The target was dTDP-4-dehydrorhamnose reductase, an enzyme of rhamnose biosynthesis. Its binding site was a mixture of loops, helices and short stretches of strand, with aromatic side chains set among polar and charged ones.

The target sequence was: MKKILVTGANGQLGKCLRDAEAAYPNFKMTFVSREALDINHFEEVTSFFNSQEFDYCINAAAYTNVDGAENDKENAFLANAEAVKNLALICERKNIVLLHVSTDYVFDGTKRTPYEESDPTGPINVYGASKLKGEQYIQALMERYFIVRTSWVYSQYGHNFLKSILRFCETKDALTITTEQVGCPTNANDLARALLQIIASGETAYGIYHFSNGGEITWYDFAKQIVATSEFSEKVKVEKINKYPTFAERPLYSVLNNHKINQAFGIQQVNWKESLKNVMAISLNS

The starting design was an 89-residue minibinder: SPEEMVESMLDDPAAFMVAMFVVKKFRESGDEELEEKAKELEKILDRGQESVTEEDKDLILDKYFSLLSEEDKEEFAEKYLFSGAGSEL

Here is the predicted structure of the unmutated complex.
Amino acid sequence: MKKILVTGANGQLGKCLRDAEAAYPNFKMTFVSREALDINHFEEVTSFFNSQEFDYCINAAAYTNVDGAENDKENAFLANAEAVKNLALICERKNIVLLHVSTDYVFDGTKRTPYEESDPTGPINVYGASKLKGEQYIQALMERYFIVRTSWVYSQYGHNFLKSILRFCETKDALTITTEQVGCPTNANDLARALLQIIASGETAYGIYHFSNGGEITWYDFAKQIVATSEFSEKVKVEKINKYPTFAERPLYSVLNNHKINQAFGIQQVNWKESLKNVMAISLNS
Amino acid sequence: SPEEMVESMLDDPAAFMVAMFVVKKFRESGDEELEEKAKELEKILDRGQESVTEEDKDLILDKYFSLLSEEDKEEFAEKYLFSGAGSEL
Repeated sequence: MKKILVTGANGQLGKCLRDAEAAYPNFKMTFVSREALDINHFEEVTSFFNSQEFDYCINAAAYTNVDGAENDKENAFLANAEAVKNLALICERKNIVLLHVSTDYVFDGTKRTPYEESDPTGPINVYGASKLKGEQYIQALMERYFIVRTSWVYSQYGHNFLKSILRFCETKDALTITTEQVGCPTNANDLARALLQIIASGETAYGIYHFSNGGEITWYDFAKQIVATSEFSEKVKVEKINKYPTFAERPLYSVLNNHKINQAFGIQQVNWKESLKNVMAISLNS
Repeated sequence: SPEEMVESMLDDPAAFMVAMFVVKKFRESGDEELEEKAKELEKILDRGQESVTEEDKDLILDKYFSLLSEEDKEEFAEKYLFSGAGSEL
């Protein structure tokens, strides 16, 4: 019986992890929402861990508003760095393996081939900087961790690009979507399965890993496919634009190389189109 | 309408983004009264995204966003909401 704590249980990934629990009868998973356990409340977090025993902790709690972080730097660093430092100290002390989800926004976007885990980092926005600092705390304070960097997370839950596109299709005949950034979306259901596969493997190849769906696309490509596989395919035209106004700068290229996670755990990428089809089959309504 | 679209998507992160956008537009306006209203709205921003209340959301939408031109409202609704949708988790 592996005892697993999941923080951030009401976010996209947390809900996808809850859905995946039935496939792992040997796991005892405890899901805590921000209301039940806010990682920013360090003394409460310490007390919670002292009251229970865990073999693993999946940290899915974060400040996730990339643009908002530009005007909320202290809170972004509190949740993404200082709270992570506290978790790392607790997990190291209690011999808990930490699985921490990070971001492609640790990279500056100047590379033209998929980023490897050993590539130099250089975040260009506050969100990326805050997440990188959290990674650095984990690396400095722990030996038994898996940092999994992902990109462009979406799902059937919460607010994300997929649901925003479908929402706008209800009232618009045309959408204009940027081609400026090249990356790949990640279905949170696939990310959830990847995290549980790491735990199920029992492997001790601790370190940093990349995980995304397979592909190298723009937001425009993603939007075009969303519309094409939706009920709006005959109604809504998707047009491209070179650049969008944003508060946060985003790397021009952030495609992640997944070879390391495949070699260590046998985790296979699902192509982004196929994974989108799987999410659309859940009958999304935005 | 731009207001209806924003309202239907108005969670804490979206409300924070609306406030950021409104402050930007009010400060760019050159209108002394709007610049004073920007200062009021900045108090909400200073508390941070996680401290935005339901009353703050109503205030942001009804008293501040409503003062933008129709073009500015459409700009936010069509372009900036997509950026907010790119949250990582």

Every structure here, and every gain, loss or unchanged result, was estimated by computation rather than measured. All replacements were made in the binder.

The A85R mutant gave a large predicted loss. In the parent sequence, Ala85 lay in a loop against the target's Asn160 and Phe161. The mutant could not be placed reliably on the target, so crowding by the long, charged arginine was only a possible explanation.

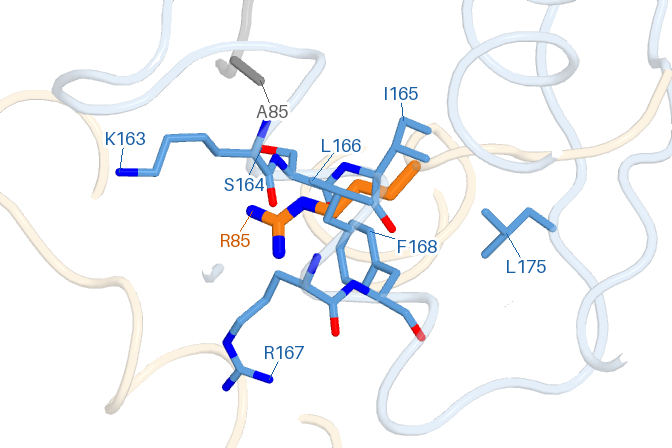
A85R is overlaid on the parent pose near target Ser164, Arg167 and Phe168, with the old side chain gray, the new one orange and target residues blue. These views use one predicted model apiece and draw its polar contacts as dashes; only those that persist from model to model count as bonds in the text.

Combining E50W with L81S also produced a large predicted loss. The binder's loop residue Glu50 had formed a salt bridge with target Arg34, while its Leu81, in helix 5, had no consistent partner. Tryptophan could not supply that charge, but without a dependable model of the complex, neither replacement could be singled out.

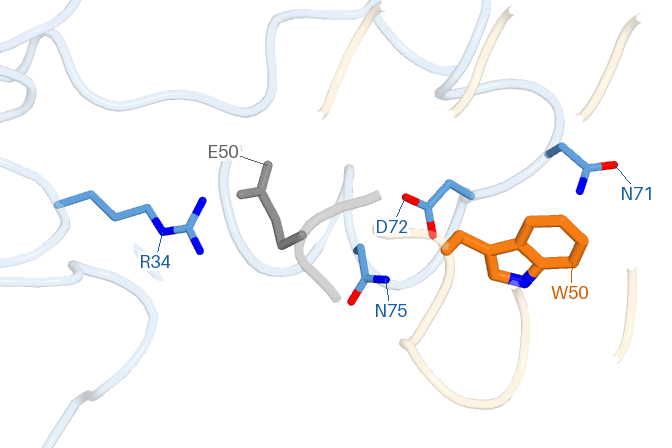
E50W is overlaid on the parent pose beside target Arg34, Asn71, Asp72 and Asn75.

F82N brought a large predicted gain and became the parent sequence. Phe82, in binder helix 5, had rested against the target's Ser164, Ile165, Phe168 and Ile177. Asparagine instead hydrogen-bonded to the backbone of target Thr176 and Thr178 and lay against Thr178 and Tyr244. Its small amide apparently suited the exposed backbone of this strand, outweighing the loss of a salt bridge from binder Glu78 to target Lys172.

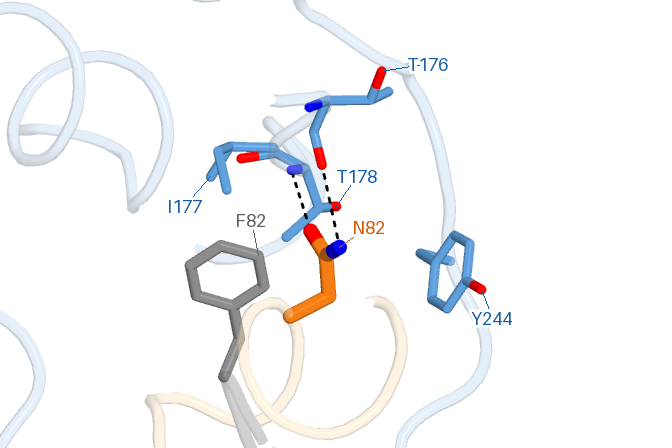
F82N is shown in the new pose with target Thr176, Ile177, Thr178 and Tyr244.

At the same position, N82I caused a predicted loss. Isoleucine made nonpolar contacts with the target's Phe161, Phe168, Ile177 and Tyr244, but its side chain could not hydrogen-bond to the strand. Those bonds therefore seemed more valuable here than hydrophobic packing, and Asn82 was retained.

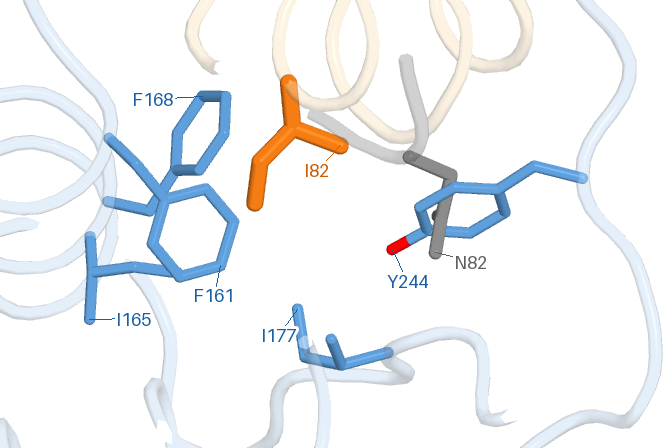
N82I is shown in the new pose among target Phe161, Phe168, Ile177 and Tyr244.

The mutant carrying Q49E and S83Q suffered a large predicted loss. At binder loop position 49, glutamate kept the hydrogen bonds to target Asn65 and Asp72 but lost contact with Tyr63. In helix 5, the binder's Gln83 preserved serine's bonds to target Phe247 and Arg250 and added packing against Asp67 and Phe247. A negative charge near target Asp72 or extra bulk at binder position 83 might have been responsible.

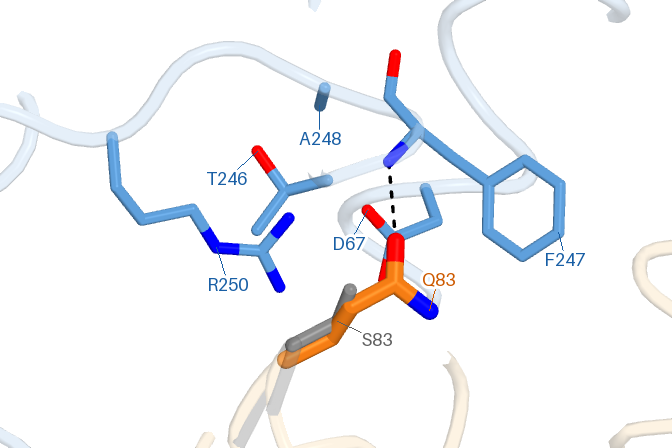
S83Q is shown with target Asp67, Thr246, Phe247 and Arg250.

M17T with A77V left the prediction essentially unchanged, and the pair was not kept. In binder helix 2, threonine exchanged methionine's contact with target Asp67 for a hydrogen bond to Asn65 while still touching Phe247. In helix 5, valine met target Phe168 just as alanine had.

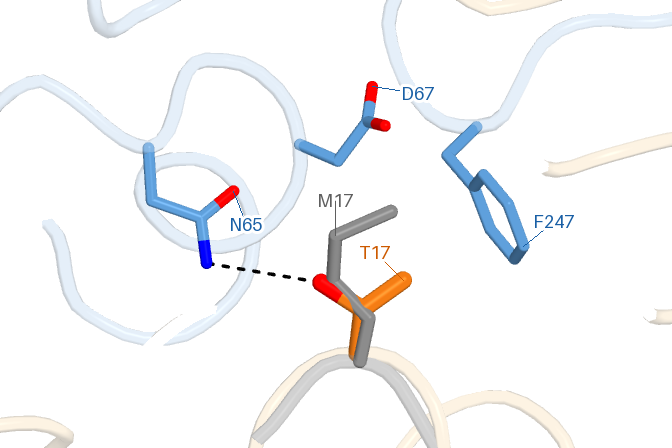
M17T is shown beside target Asn65, Asp67 and Phe247.

Together, S8Y and A85L led to a predicted loss. Tyrosine in binder helix 1 leaned on target Arg167, as serine had. Leucine only grazed the target's Val153 and Phe161, whereas the smaller alanine had packed against Phe161. Taken with A85R, this suggested that position 85 accommodated large side chains poorly, although the tyrosine could also have contributed.

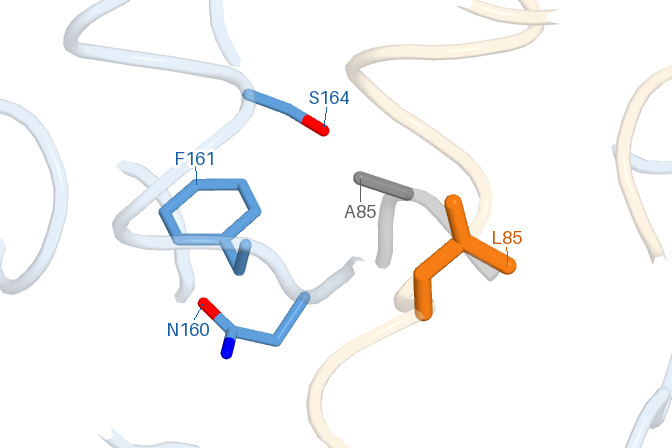
A85L is shown near target Asn160, Phe161 and Ser164.

The neighboring replacements Q49P and E50D gave a predicted loss. Aspartate maintained the salt bridge to target Arg34. Proline still touched target Tyr63 but, having neither a side-chain amide nor a backbone NH, made neither of glutamine's hydrogen bonds to Asn65 and Asp72. It was the likelier cause.

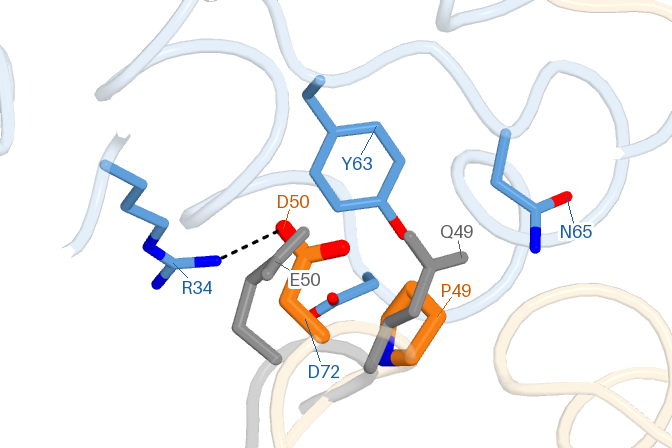
Q49P and E50D are shown with target Arg34, Tyr63, Asn65 and Asp72.

Pairing D12N with K79F yielded a predicted gain, and both entered the parent sequence. Binder residue 12, in helix 2, had no persistent target contact in either form. In helix 5, Lys79 had run along the target loop from Tyr244 to Phe247. Phenylalanine packed against those two aromatic residues, and its backbone formed a hydrogen bond to Tyr244. A better fit to this loop was plausible, but the replacements were not tested separately.

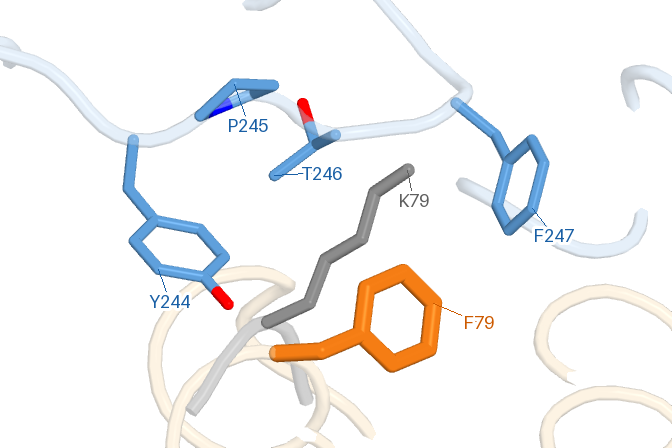
K79F is shown against target Tyr244, Pro245, Thr246 and Phe247.

For F16N with L81Q, the result was a large predicted loss. Phe16, in binder helix 2, had covered the target's Gly68, Asn71 and Asp72. The binder's Leu81 by now occupied the patch once held by its Phe82, formed by target Ser164, Ile165, Phe168 and Ile177. No reliable complex emerged for the mutant, perhaps because polar amides were poor substitutes at two packing positions.

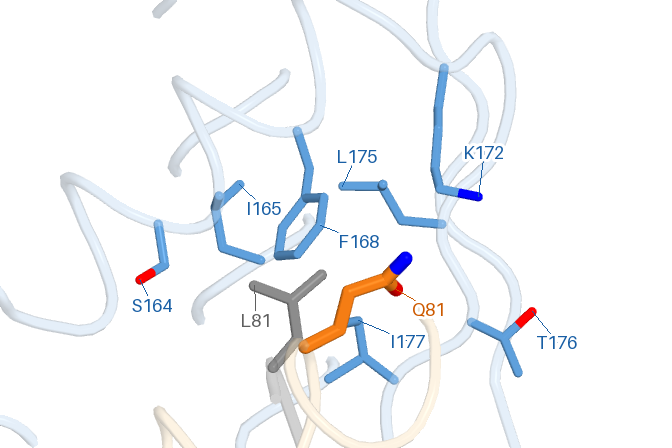
L81Q is shown among target Ser164, Ile165, Phe168 and Ile177.

E50D alone was neutral in the prediction, and the parent sequence stayed as it was. The shorter aspartate still reached target Arg34 and formed the salt bridge, suggesting that either acidic side chain would serve.

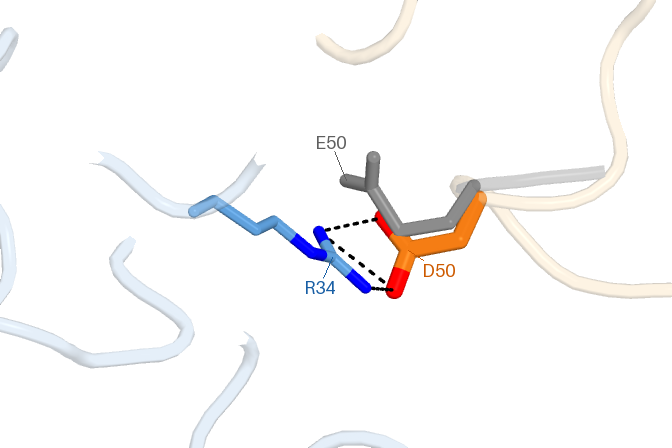
E50D is shown beside target Arg34.

A mutant combining K24A and N82L showed a large predicted loss. Lys24, in binder helix 2, had lain against target Phe247, which alanine scarcely reached. Leucine kept contact with target Thr178 and Tyr244 but gave up the hydrogen bonds to the strand. This echoed N82I, though the shortened residue 24 might have shared the cost.

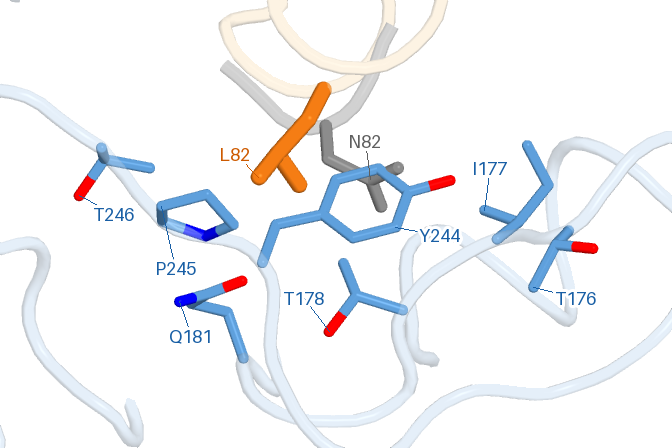
N82L is shown with target Thr176, Thr178, Tyr244 and Thr246.

M17N with E50D made no appreciable difference to the prediction and was not carried forward. Asparagine traded methionine's packing against target Asn65 and Asp67 for a hydrogen bond to Asn65, and aspartate again paired with target Arg34. As with threonine, a polar contact at binder position 17 seemed to offset the lost packing.

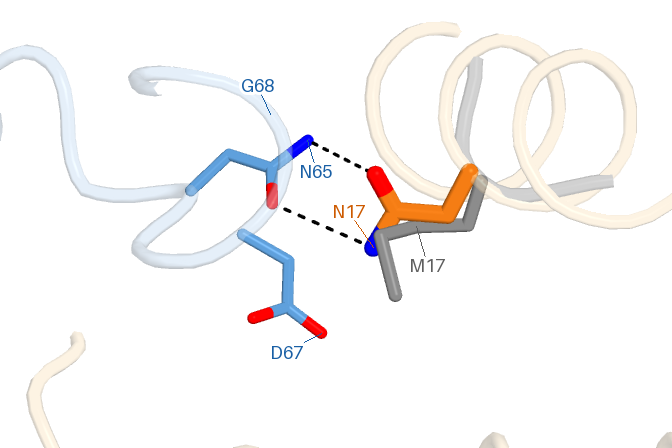
M17N is shown near target Asn65, Asp67 and Gly68.

When Q49V accompanied E50D, there was a large predicted loss. Aspartate kept its salt bridge, and because E50D alone had been neutral in this parent sequence, the comparison implicated valine. It preserved the contact with target Tyr63 and the backbone hydrogen bond to Asp72, but lost the bond to Asn65. The binder's Pro13 and Met17 also lost interactions with target Asn65, suggesting that glutamine had helped organize several contacts around that residue.

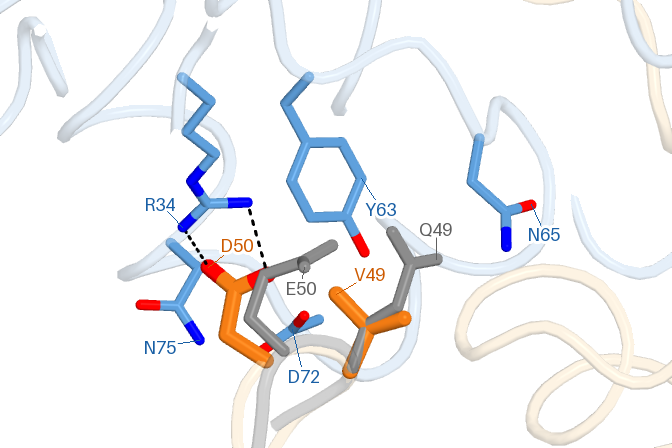
Q49V and E50D are shown with target Arg34, Tyr63, Asn65 and Asp72.

E50D with F79D produced a predicted gain, and this mutant became the parent sequence. The binder's Asp50 retained the salt bridge to target Arg34, and its earlier neutrality pointed to Asp79 as the source of the gain. That aspartate gave up phenylalanine's contact with target Phe247, kept the packing and backbone bond to Tyr244, and added a side-chain hydrogen bond to the same tyrosine. Farther along the binder, Gly86, Ser87 and Glu88 gained contacts with target Gln12, Trp152 and Thr103, respectively, so some of the benefit may have been indirect.

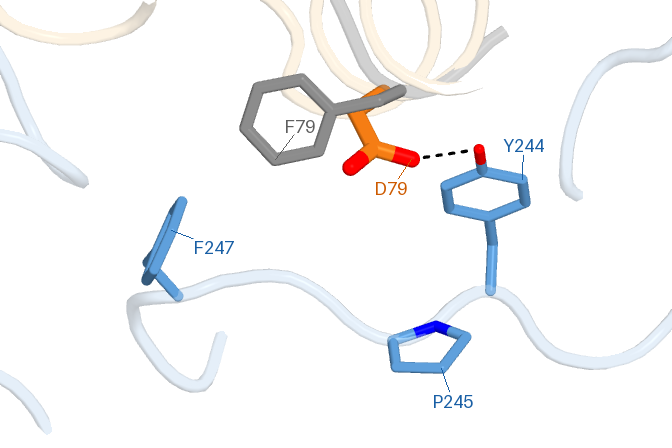
F79D is shown beside target Tyr244, Pro245 and Phe247.

Introducing L45F and S87K resulted in a large predicted loss. Leu45, in binder helix 3, had only brushed target Asn71. The binder's loop residue Ser87 had sat against target Trp152, its backbone hydrogen-bonded to that of Val153. Lysine might have been too long for so close an approach, but the mutant's placement was too uncertain for contacts to explain the result.

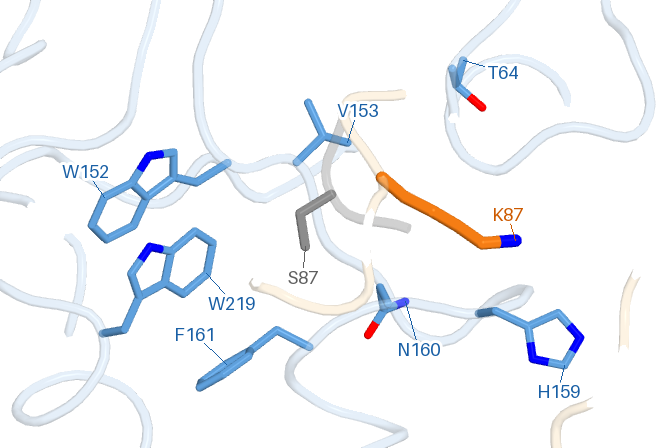
S87K is shown among target Trp152, Val153, Phe161 and Trp219.

The best design overall carried D12N, E50D, K79D and F82N relative to the start. It represented a large predicted gain, and its interface was modelled with confidence.

Its sequence was: SPEEMVESMLDNPAAFMVAMFVVKKFRESGDEELEEKAKELEKILDRGQDSVTEEDKDLILDKYFSLLSEEDKEEFAEDYLNSGAGSEL

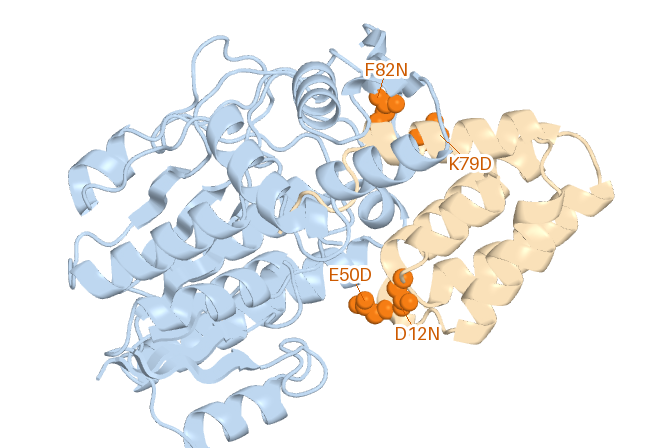
The whole complex is shown with the target pale blue, the binder pale orange and side chains that differ from the start as orange spheres.

For this target, the predictions favored a binder with well-placed polar groups: Asn82 for the backbone of target Thr176 and Thr178, Asp79 for target Tyr244, Gln49 for target Tyr63, Asn65 and Asp72, and either acid at position 50 for target Arg34. Nonpolar packing complemented these, with binder Leu81 in the patch around target Phe168 and binder Phe16 over target Gly68, although their separate contributions were not established. Binder position 17 tolerated smaller polar residues.

The predictions disfavored hydrophobic side chains at binder position 82, departures from glutamine at 49, and bulky residues at 85. On the weaker evidence of paired replacements, they also favored keeping positions 16 and 81 nonpolar and positions 83 and 87 small.